# Shaping a nanobody to the helical face of KhpA

The site on KhpA, a bacterial RNA-binding protein, posed a problem of mixed chemistry. Its helices displayed alanine, isoleucine and leucine beside polar and charged residues, so a binder had to cover nonpolar surface without depriving polar groups of hydrogen-bond partners.

Target sequence: MFKELVEQIAKAIADHPDKVQVTEVVGERTCVLELRVAPEDLGKIIGRQGRTARAIRTILSAAATKQGKRAVLEILE

Starting nanobody (VHH): QVQLQESGGGLVQAGGSLRLSCAGSGRMSGLILMAWFRQAPGKEREFVSSITWSRGGAVYRDSVKGRFTIARDNAANAVYLQMNSLKPEDTAVYYCAALVSGEPNAYWGQGTQVTVSS

Co-folded model of the target and the binder:
Amino acid sequence: MFKELVEQIAKAIADHPDKVQVTEVVGERTCVLELRVAPEDLGKIIGRQGRTARAIRTILSAAATKQGKRAVLEILE
Amino acid sequence: QVQLQESGGGLVQAGGSLRLSCAGSGRMSGLILMAWFRQAPGKEREFVSSITWSRGGAVYRDSVKGRFTIARDNAANAVYLQMNSLKPEDTAVYYCAALVSGEPNAYWGQGTQVTVSS
Repeated sequence: MFKELVEQIAKAIADHPDKVQVTEVVGERTCVLELRVAPEDLGKIIGRQGRTARAIRTILSAAATKQGKRAVLEILE
Repeated sequence: QVQLQESGGGLVQAGGSLRLSCAGSGRMSGLILMAWFRQAPGKEREFVSSITWSRGGAVYRDSVKGRFTIARDNAANAVYLQMNSLKPEDTAVYYCAALVSGEPNAYWGQGTQVTVSS
């Protein structure tokens, strides 16, 4: 679910949705979502002053609360 | 700058159906995703479904797959949640949320009550 949610959001933003990759790294109480995009899409994902990335993290956090886990988005450069 | 208004909630018997609507207004350029969350009394808010604005791809929580369908109407700036085969555990306030590019917070509606009686 979290991987799919991050994927759909990133693909909706990116000019190169075919280069969106999400890797889920599951820990005991934490799930890390590693997001890779085409280099030219990175600015769109992060947004001015990080605002878009913050909003994505807000939605992801809201989706994760019920499941007793912490979901962390890492946007890899 | 974005206002969301949910409608379509109500009281329905188990096994019944309801269709929720969420109308968006205001600055809608840059809309990435709209989603439905729900919150039952005494419980934390939980994700139900989402749909991306440009691509129409949908995601569902497992417990509603096959029963709920999210749809969008880009011209109306609206999303819908068709809820079939409703169960008492679906009883909650349903909230619409929107993710807008360049906006640091998600936008949330005020919620619409859905009550499923046995």

The nanobody met this surface with its three binding loops, CDR1 to CDR3, and part of its framework. Residues are numbered sequentially along each chain, not by an antibody convention. Each variant was compared with its parent, the best design up to that point. All structures and effects came from computational prediction, and none was measured.

## Variant 1: Positions 32 and 102

The first variant changed binder isoleucine 32 and glycine 102 to phenylalanine. Ile32 had rested against target Ile13, while the Gly102 backbone had hydrogen-bonded to target Thr52.

The pair was expected to hurt greatly, and the starting design remained the parent. No reliable binding pose emerged. One or both rings may have been too bulky, but their effects could not be separated.

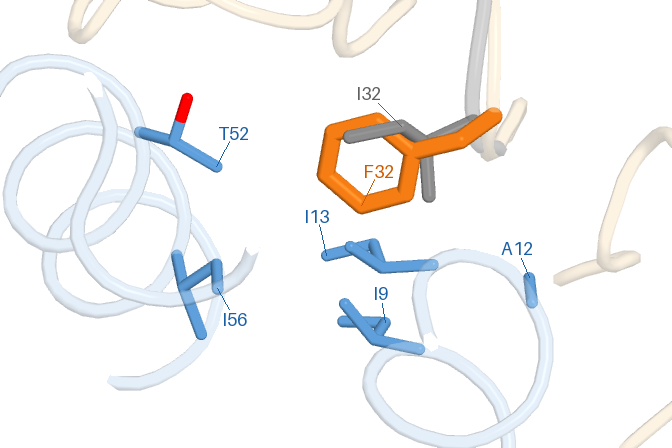
Isoleucine 32 to phenylalanine, overlaid on the parent's pose, with the old side chain gray, the new one orange, and target residues including Ala12 and Ile13 blue. Each close-up shows one of several predicted models, with close polar atoms joined by dashes; the text goes by what most predictions agree on, which may be fewer bonds.

## Variant 2: Position 99

In CDR3, leucine 99 was changed to asparagine. The leucine had nestled among target Ile9, Ala55 and Ile56.

This change was expected to hurt and was dropped. Asn99 hydrogen-bonded to the backbone of target Ala55 and touched target Ile59, while binder Ser50 lost a hydrogen bond to target Gln8. The new polar contact probably did not repay the loss of hydrophobic packing.

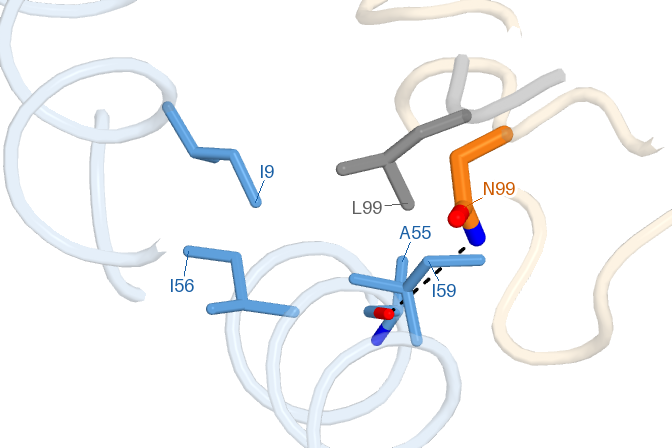
Leucine 99 to asparagine, beside target Ile9, Ala55, Ile56 and Ile59.

## Variant 3: Position 52

Binder threonine 52, which lay against target Gln8 and Ala12, was changed to serine.

The change was expected to help, and this variant became the parent. Ser52 kept only the Gln8 contact. In the framework, Phe37 reached target Ile59, and Glu44 and Arg45 engaged target Ala64, although Glu46 lost its salt bridge to target Lys66. Removing a methyl group from CDR2 may have let the nanobody settle differently.

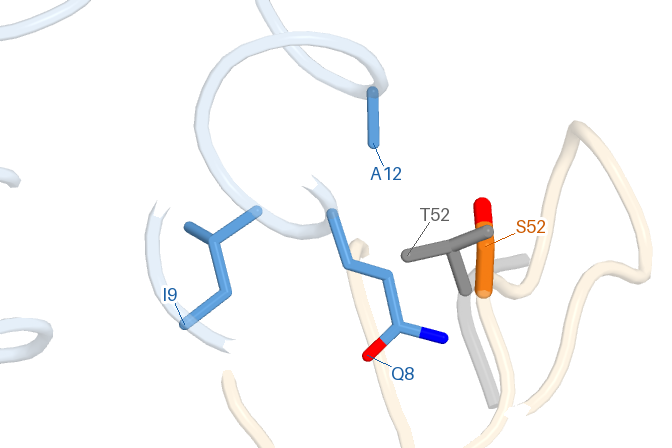
Threonine 52 to serine, near target Gln8, Ile9 and Ala12.

## Variant 4: Positions 99 and 103

Two CDR3 changes came together: leucine 99 to tryptophan and glutamate 103 to glutamine. Leu99 had contacted target Ile9, Ala55 and Ile56, whereas Glu103 had only grazed target Arg51 and Ala55.

Together they were expected to hurt severely, so the parent stood. The complex could not be modelled with confidence. Tryptophan plausibly overfilled the space between the helices, though the lost charge may also have mattered.

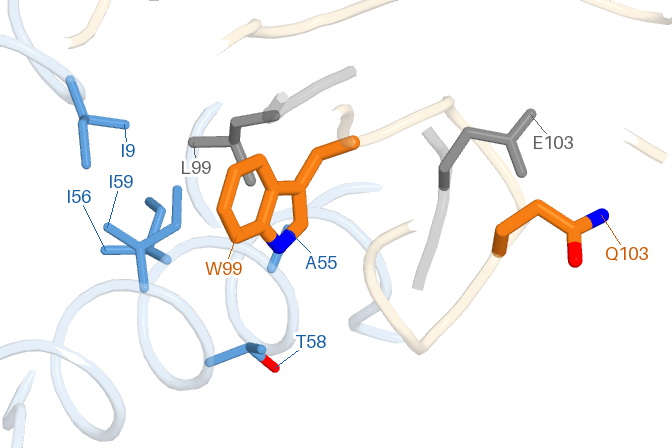
Leucine 99 to tryptophan and glutamate 103 to glutamine, with target Ile9, Ala55, Ile56 and Ile59.

## Variant 5: Positions 99 and 101

Binder leucine 99 was changed to lysine, and serine 101 to tryptophan. The leucine had occupied the same nonpolar patch, and the serine had brushed target Thr52.

This combination was expected to hurt greatly and was discarded. It gave no dependable pose. Burying a charge among isoleucines is generally costly, but crowding by tryptophan was another possible cause.

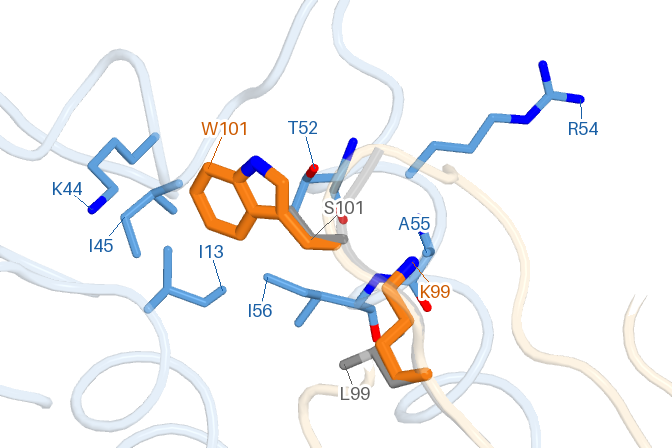
Leucine 99 to lysine and serine 101 to tryptophan, overlaid on the parent's pose near target Ile13, Thr52, Ala55 and Ile56.

## Variant 6: Position 32

Isoleucine 32, the CDR1 partner of target Ile13, was changed to valine.

The change was expected to make little difference, and the parent was kept. Val32 still reached target Ile13, suggesting that a smaller branched hydrocarbon could do the same work.

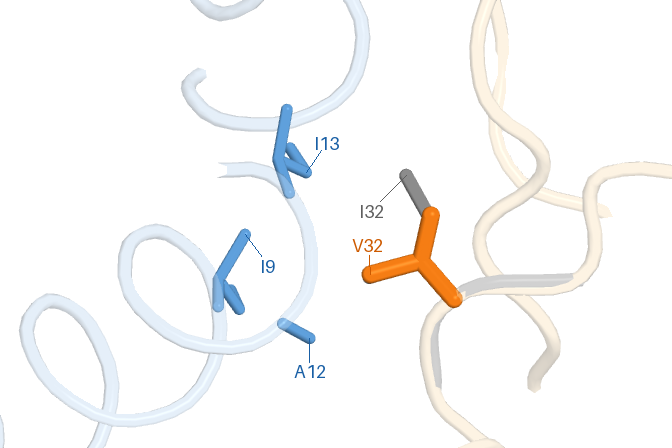
Isoleucine 32 to valine, beside target Ile9, Ala12 and Ile13.

## Variant 7: Positions 50 and 55

In CDR2, serine 50 was changed to glycine and arginine 55 to lysine. Ser50 had hydrogen-bonded to target Gln8 through both backbone and side chain, and Arg55 had leaned on target Lys11.

These changes were expected to hurt, and neither was retained. Gly50 made no lasting contact, and Lys55 only skimmed target Lys11 and Ala12. Losing the bonds to Gln8 was a likely cost, although the pairing left this unproven.

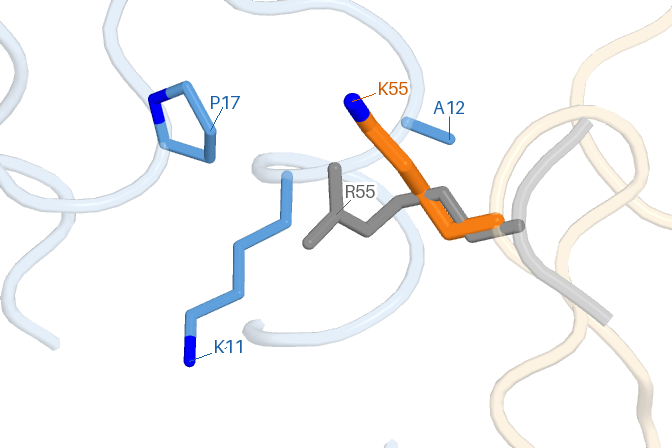
Arginine 55 to lysine, near target Lys11, Ala12 and Pro17.

## Variant 8: Position 33

Leucine 33 in CDR1 was changed to asparagine. It had covered target Gln8 and Ile9.

On its own, this change was expected to hurt greatly, and the parent stayed. Asn33 hydrogen-bonded to target Gln8 and still touched Ile9, but the framework contacts with target Ala64 disappeared. An amide was apparently a poor substitute for hydrocarbon here, even with a bonding partner.

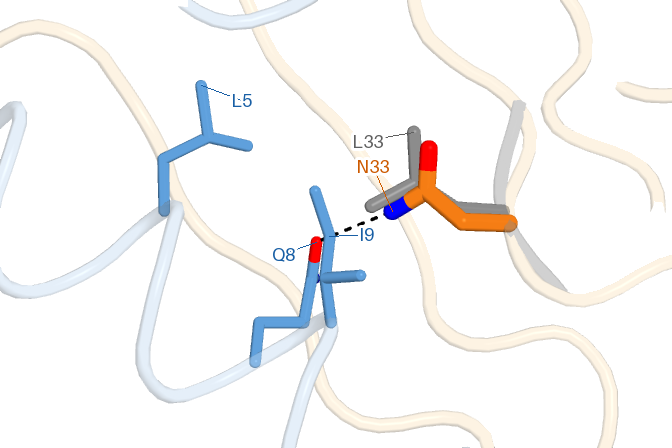
Leucine 33 to asparagine, with target Leu5, Gln8 and Ile9.

## Variant 9: Positions 58 and 106

Binder alanine 58 was changed to threonine, and alanine 106 to proline. The former had scarcely reached target Gln8, while the latter had sat against target Ile59.

The pair was expected to help, and both changes passed into a new parent. Binder Thr58 remained peripheral, but Pro106 spread across target Ala55, Thr58 and Ile59. Proline may have added packing while stiffening CDR3, although its contribution was not isolated.

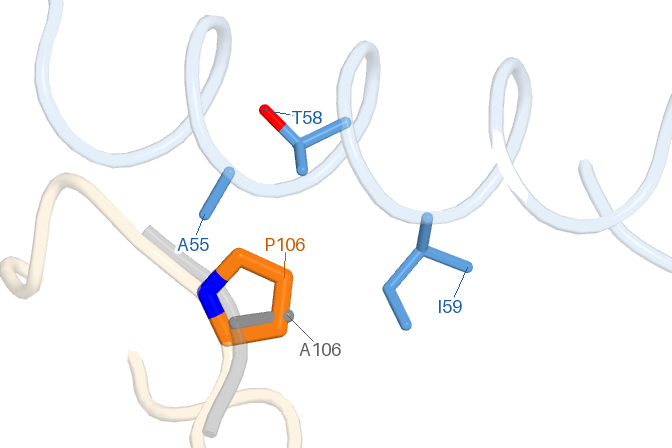
Alanine 106 to proline, against target Ala55, Thr58 and Ile59.

## Variant 10: Positions 32 and 59

This variant changed binder isoleucine 32 to leucine and valine 59 to tyrosine. Ile32 had met target Ile13, and Val59 had met target Glu4 and Gln8.

It was set aside because the changes were expected to hurt severely. Both new residues kept those partners, yet binder Phe47 lost target Met1, Leu99 lost target Ile56, and Ser50 lost its backbone bond to target Gln8. A different shape at either position may have shifted the wider interface.

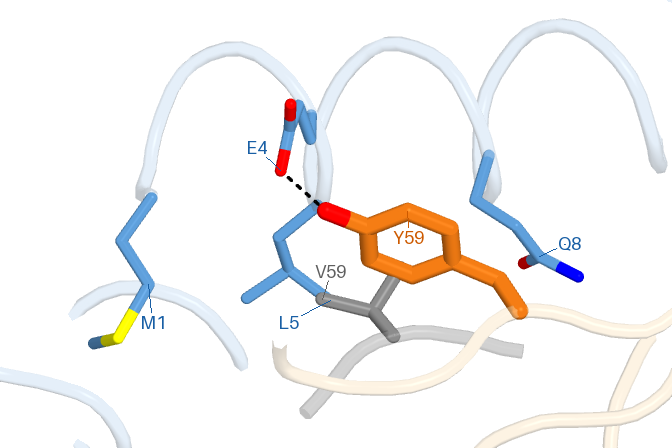
Valine 59 to tyrosine, near target Met1, Glu4, Leu5 and Gln8.

## Variant 11: Position 32

Binder isoleucine 32, still in contact with target Ile13, was changed to serine.

Serine was expected to hurt greatly and was not adopted. It made only glancing contact with target Ala12 and Ile13. Since valine had been tolerated, the position seemed to need enough nonpolar surface to cover Ile13.

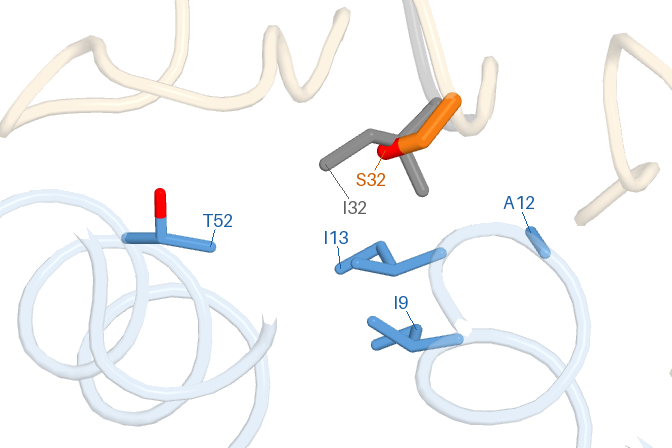
Isoleucine 32 to serine, with target Ile9, Ala12, Ile13 and Thr52.

## Variant 12: Positions 55 and 99

Binder arginine 55 was changed to phenylalanine, and leucine 99 to isoleucine. Arg55 had lain along target Lys11 and Pro17, and Leu99 among target Ile9, Ala55 and Ile56.

The combination was expected neither to help nor to hurt, leaving the parent in place. Phe55 added target Ala12, while Ile99 kept target Ala55 and exchanged its other partners for Ile59. Preserving size and hydrophobicity at position 99 probably sufficed, though opposing effects could have cancelled.

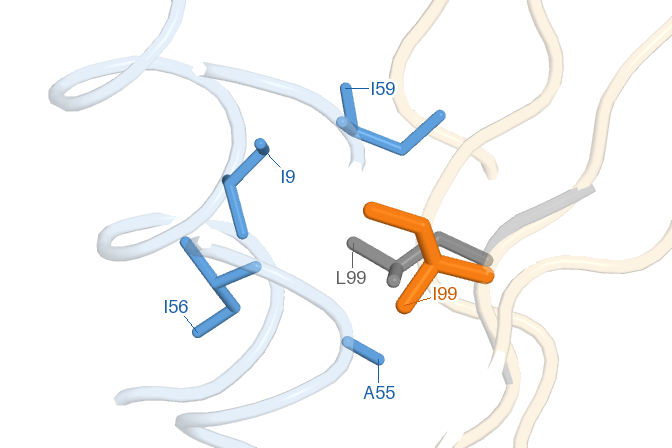
Leucine 99 to isoleucine, among target Ile9, Ala55, Ile56 and Ile59.

## Variant 13: Positions 33 and 50

The next binder changes were leucine 33 to tyrosine and serine 50 to glutamate. Leu33 had touched target Gln8 and Ile9, and Ser50 had hydrogen-bonded to that same glutamine.

They were expected to hurt badly, and the parent was retained. No convincing arrangement of the two proteins was found. Two larger residues, one charged, may have crowded the space around target Gln8.

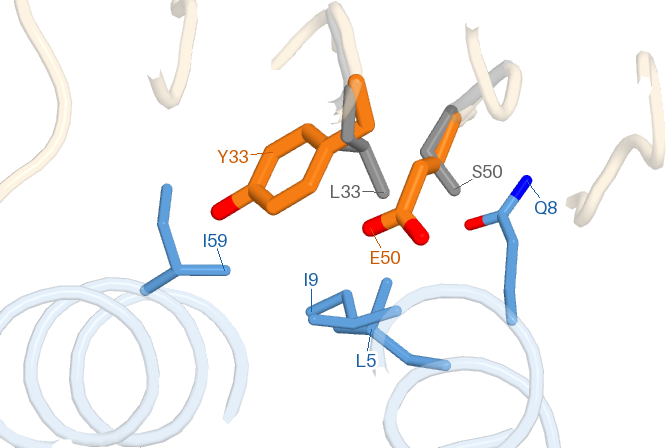
Leucine 33 to tyrosine and serine 50 to glutamate, overlaid on the parent's pose beside target Leu5, Gln8, Ile9 and Ile59.

## Variant 14: Positions 57 and 105

Binder glycine 57 was changed to serine, and asparagine 105 to aspartate. The Gly57 backbone had hydrogen-bonded to target Gln8, while Asn105 had lightly touched target Arg54 and Ala55.

Because these changes were expected to help, the variant became the parent. Ser57 preserved the backbone bond, Asp105 grazed target Ala55, and binder Ser52 regained contact with target Gln8. These small differences did not explain the gain. A less flexible CDR2 or attraction between aspartate and target Arg54 might have contributed.

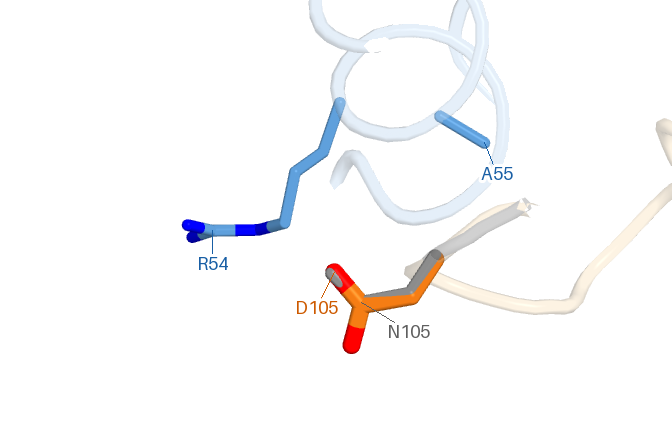
Asparagine 105 to aspartate, near target Arg54 and Ala55.

## Variant 15: Positions 55 and 102

Here binder arginine 55 was changed to lysine, and glycine 102 to asparagine. Arg55 had contacted target Lys11 and Pro17, and the Gly102 backbone had bonded to target Thr52.

The expected effect was roughly neutral, so the parent remained. Those contacts survived, and Asn102 added packing and a hydrogen bond at target Arg48. Losses elsewhere, including a backbone bond between binder Pro104 and target Ala55, may have offset this.

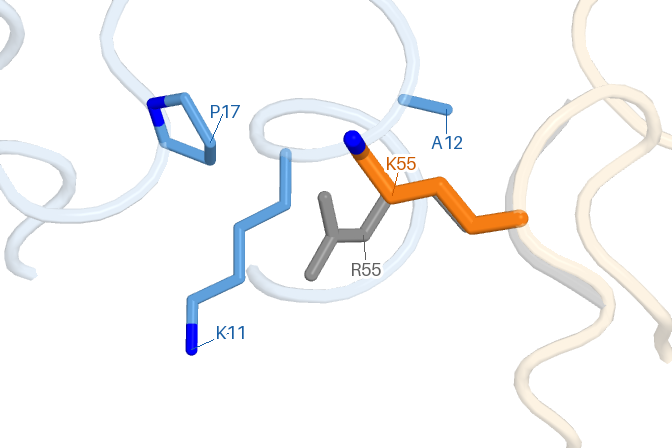
Arginine 55 to lysine, beside target Lys11, Ala12 and Pro17.

## Variant 16: Position 106

Binder proline 106, which spanned target Ala55, Thr58 and Ile59, was changed to tyrosine.

This change was expected to hurt greatly and was rejected. Tyr106 reached target Ala62 but left Ala55. Binder Leu99 also lost target Ile56, and Pro104 lost its backbone bond to target Ala55. The large ring, or the loss of proline's constraint, probably displaced CDR3.

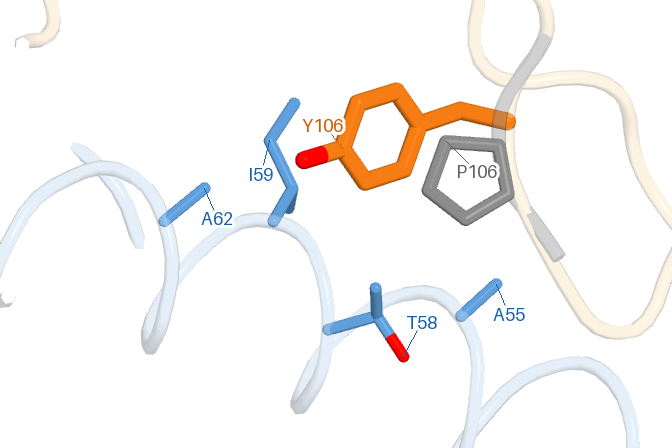
Proline 106 to tyrosine, with target Ala55, Thr58, Ile59 and Ala62.

## Variant 17: Positions 33 and 106

Binder leucine 33 was changed to asparagine, and proline 106 to isoleucine. Leu33 had covered target Gln8 and Ile9, and Pro106 target Ala55, Thr58 and Ile59.

The pair was expected to hurt and was not kept. Asn33 again hydrogen-bonded to target Gln8, while Ile106 missed target Ala55. Lost nonpolar packing was a plausible cause. The setback was milder than with Asn33 alone, but the parents differed, so this did not establish a benefit from isoleucine.

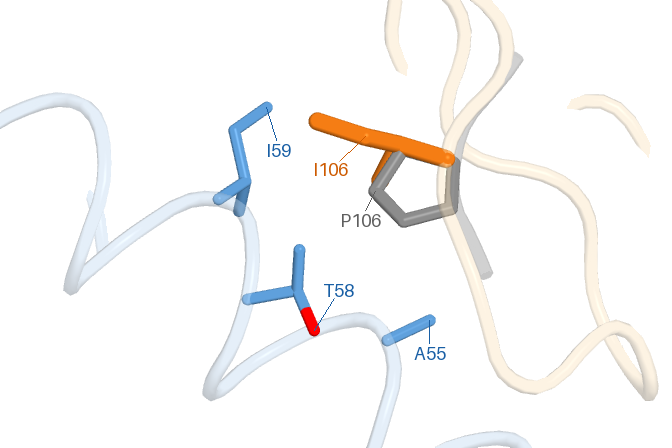
Proline 106 to isoleucine, against target Ala55, Thr58 and Ile59.

## The resulting design

Variant 14 was the best overall, with a confidently modelled interface that was predicted to be far better than the starting one. It carried threonine 52 to serine, glycine 57 to serine, alanine 58 to threonine, asparagine 105 to aspartate and alanine 106 to proline.

Final sequence: QVQLQESGGGLVQAGGSLRLSCAGSGRMSGLILMAWFRQAPGKEREFVSSISWSRGSTVYRDSVKGRFTIARDNAANAVYLQMNSLKPEDTAVYYCAALVSGEPDPYWGQGTQVTVSS

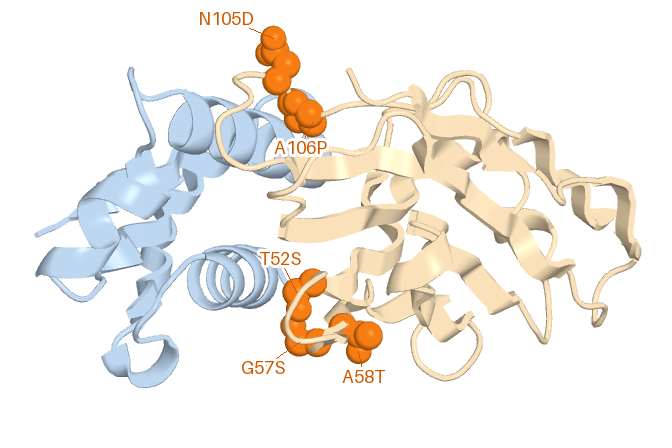
The final complex, with the target pale blue, the binder pale orange, and side chains that differ from the start as orange spheres.

## What KhpA wanted from a binder

The predictions favored medium-sized aliphatic side chains over the target's isoleucines: isoleucine or valine at binder position 32, leucine at 33, and leucine or possibly isoleucine at 99. Proline was the preferred residue at 106. Framework Phe37, Phe47 and Trp108 extended this nonpolar surface, although they were never varied.

Around target Gln8, the favored design used small binder residues: Ser50 for hydrogen bonds, serine rather than threonine at 52, and a backbone bond from position 57. Binder Ser57 and Asp105 were supported only as a pair, and Thr58 only alongside Pro106. Position 55 appeared more permissive.

The predictions argued against polar replacements at binder positions 32, 33 and 99, even when these formed new hydrogen bonds. Every variant with an aromatic ring at 32, 33, 99 or 106 also fared poorly, though only Tyr106 was tested alone. At these positions, the modelled interface did best with compact, nonpolar side chains that left neighboring contacts intact.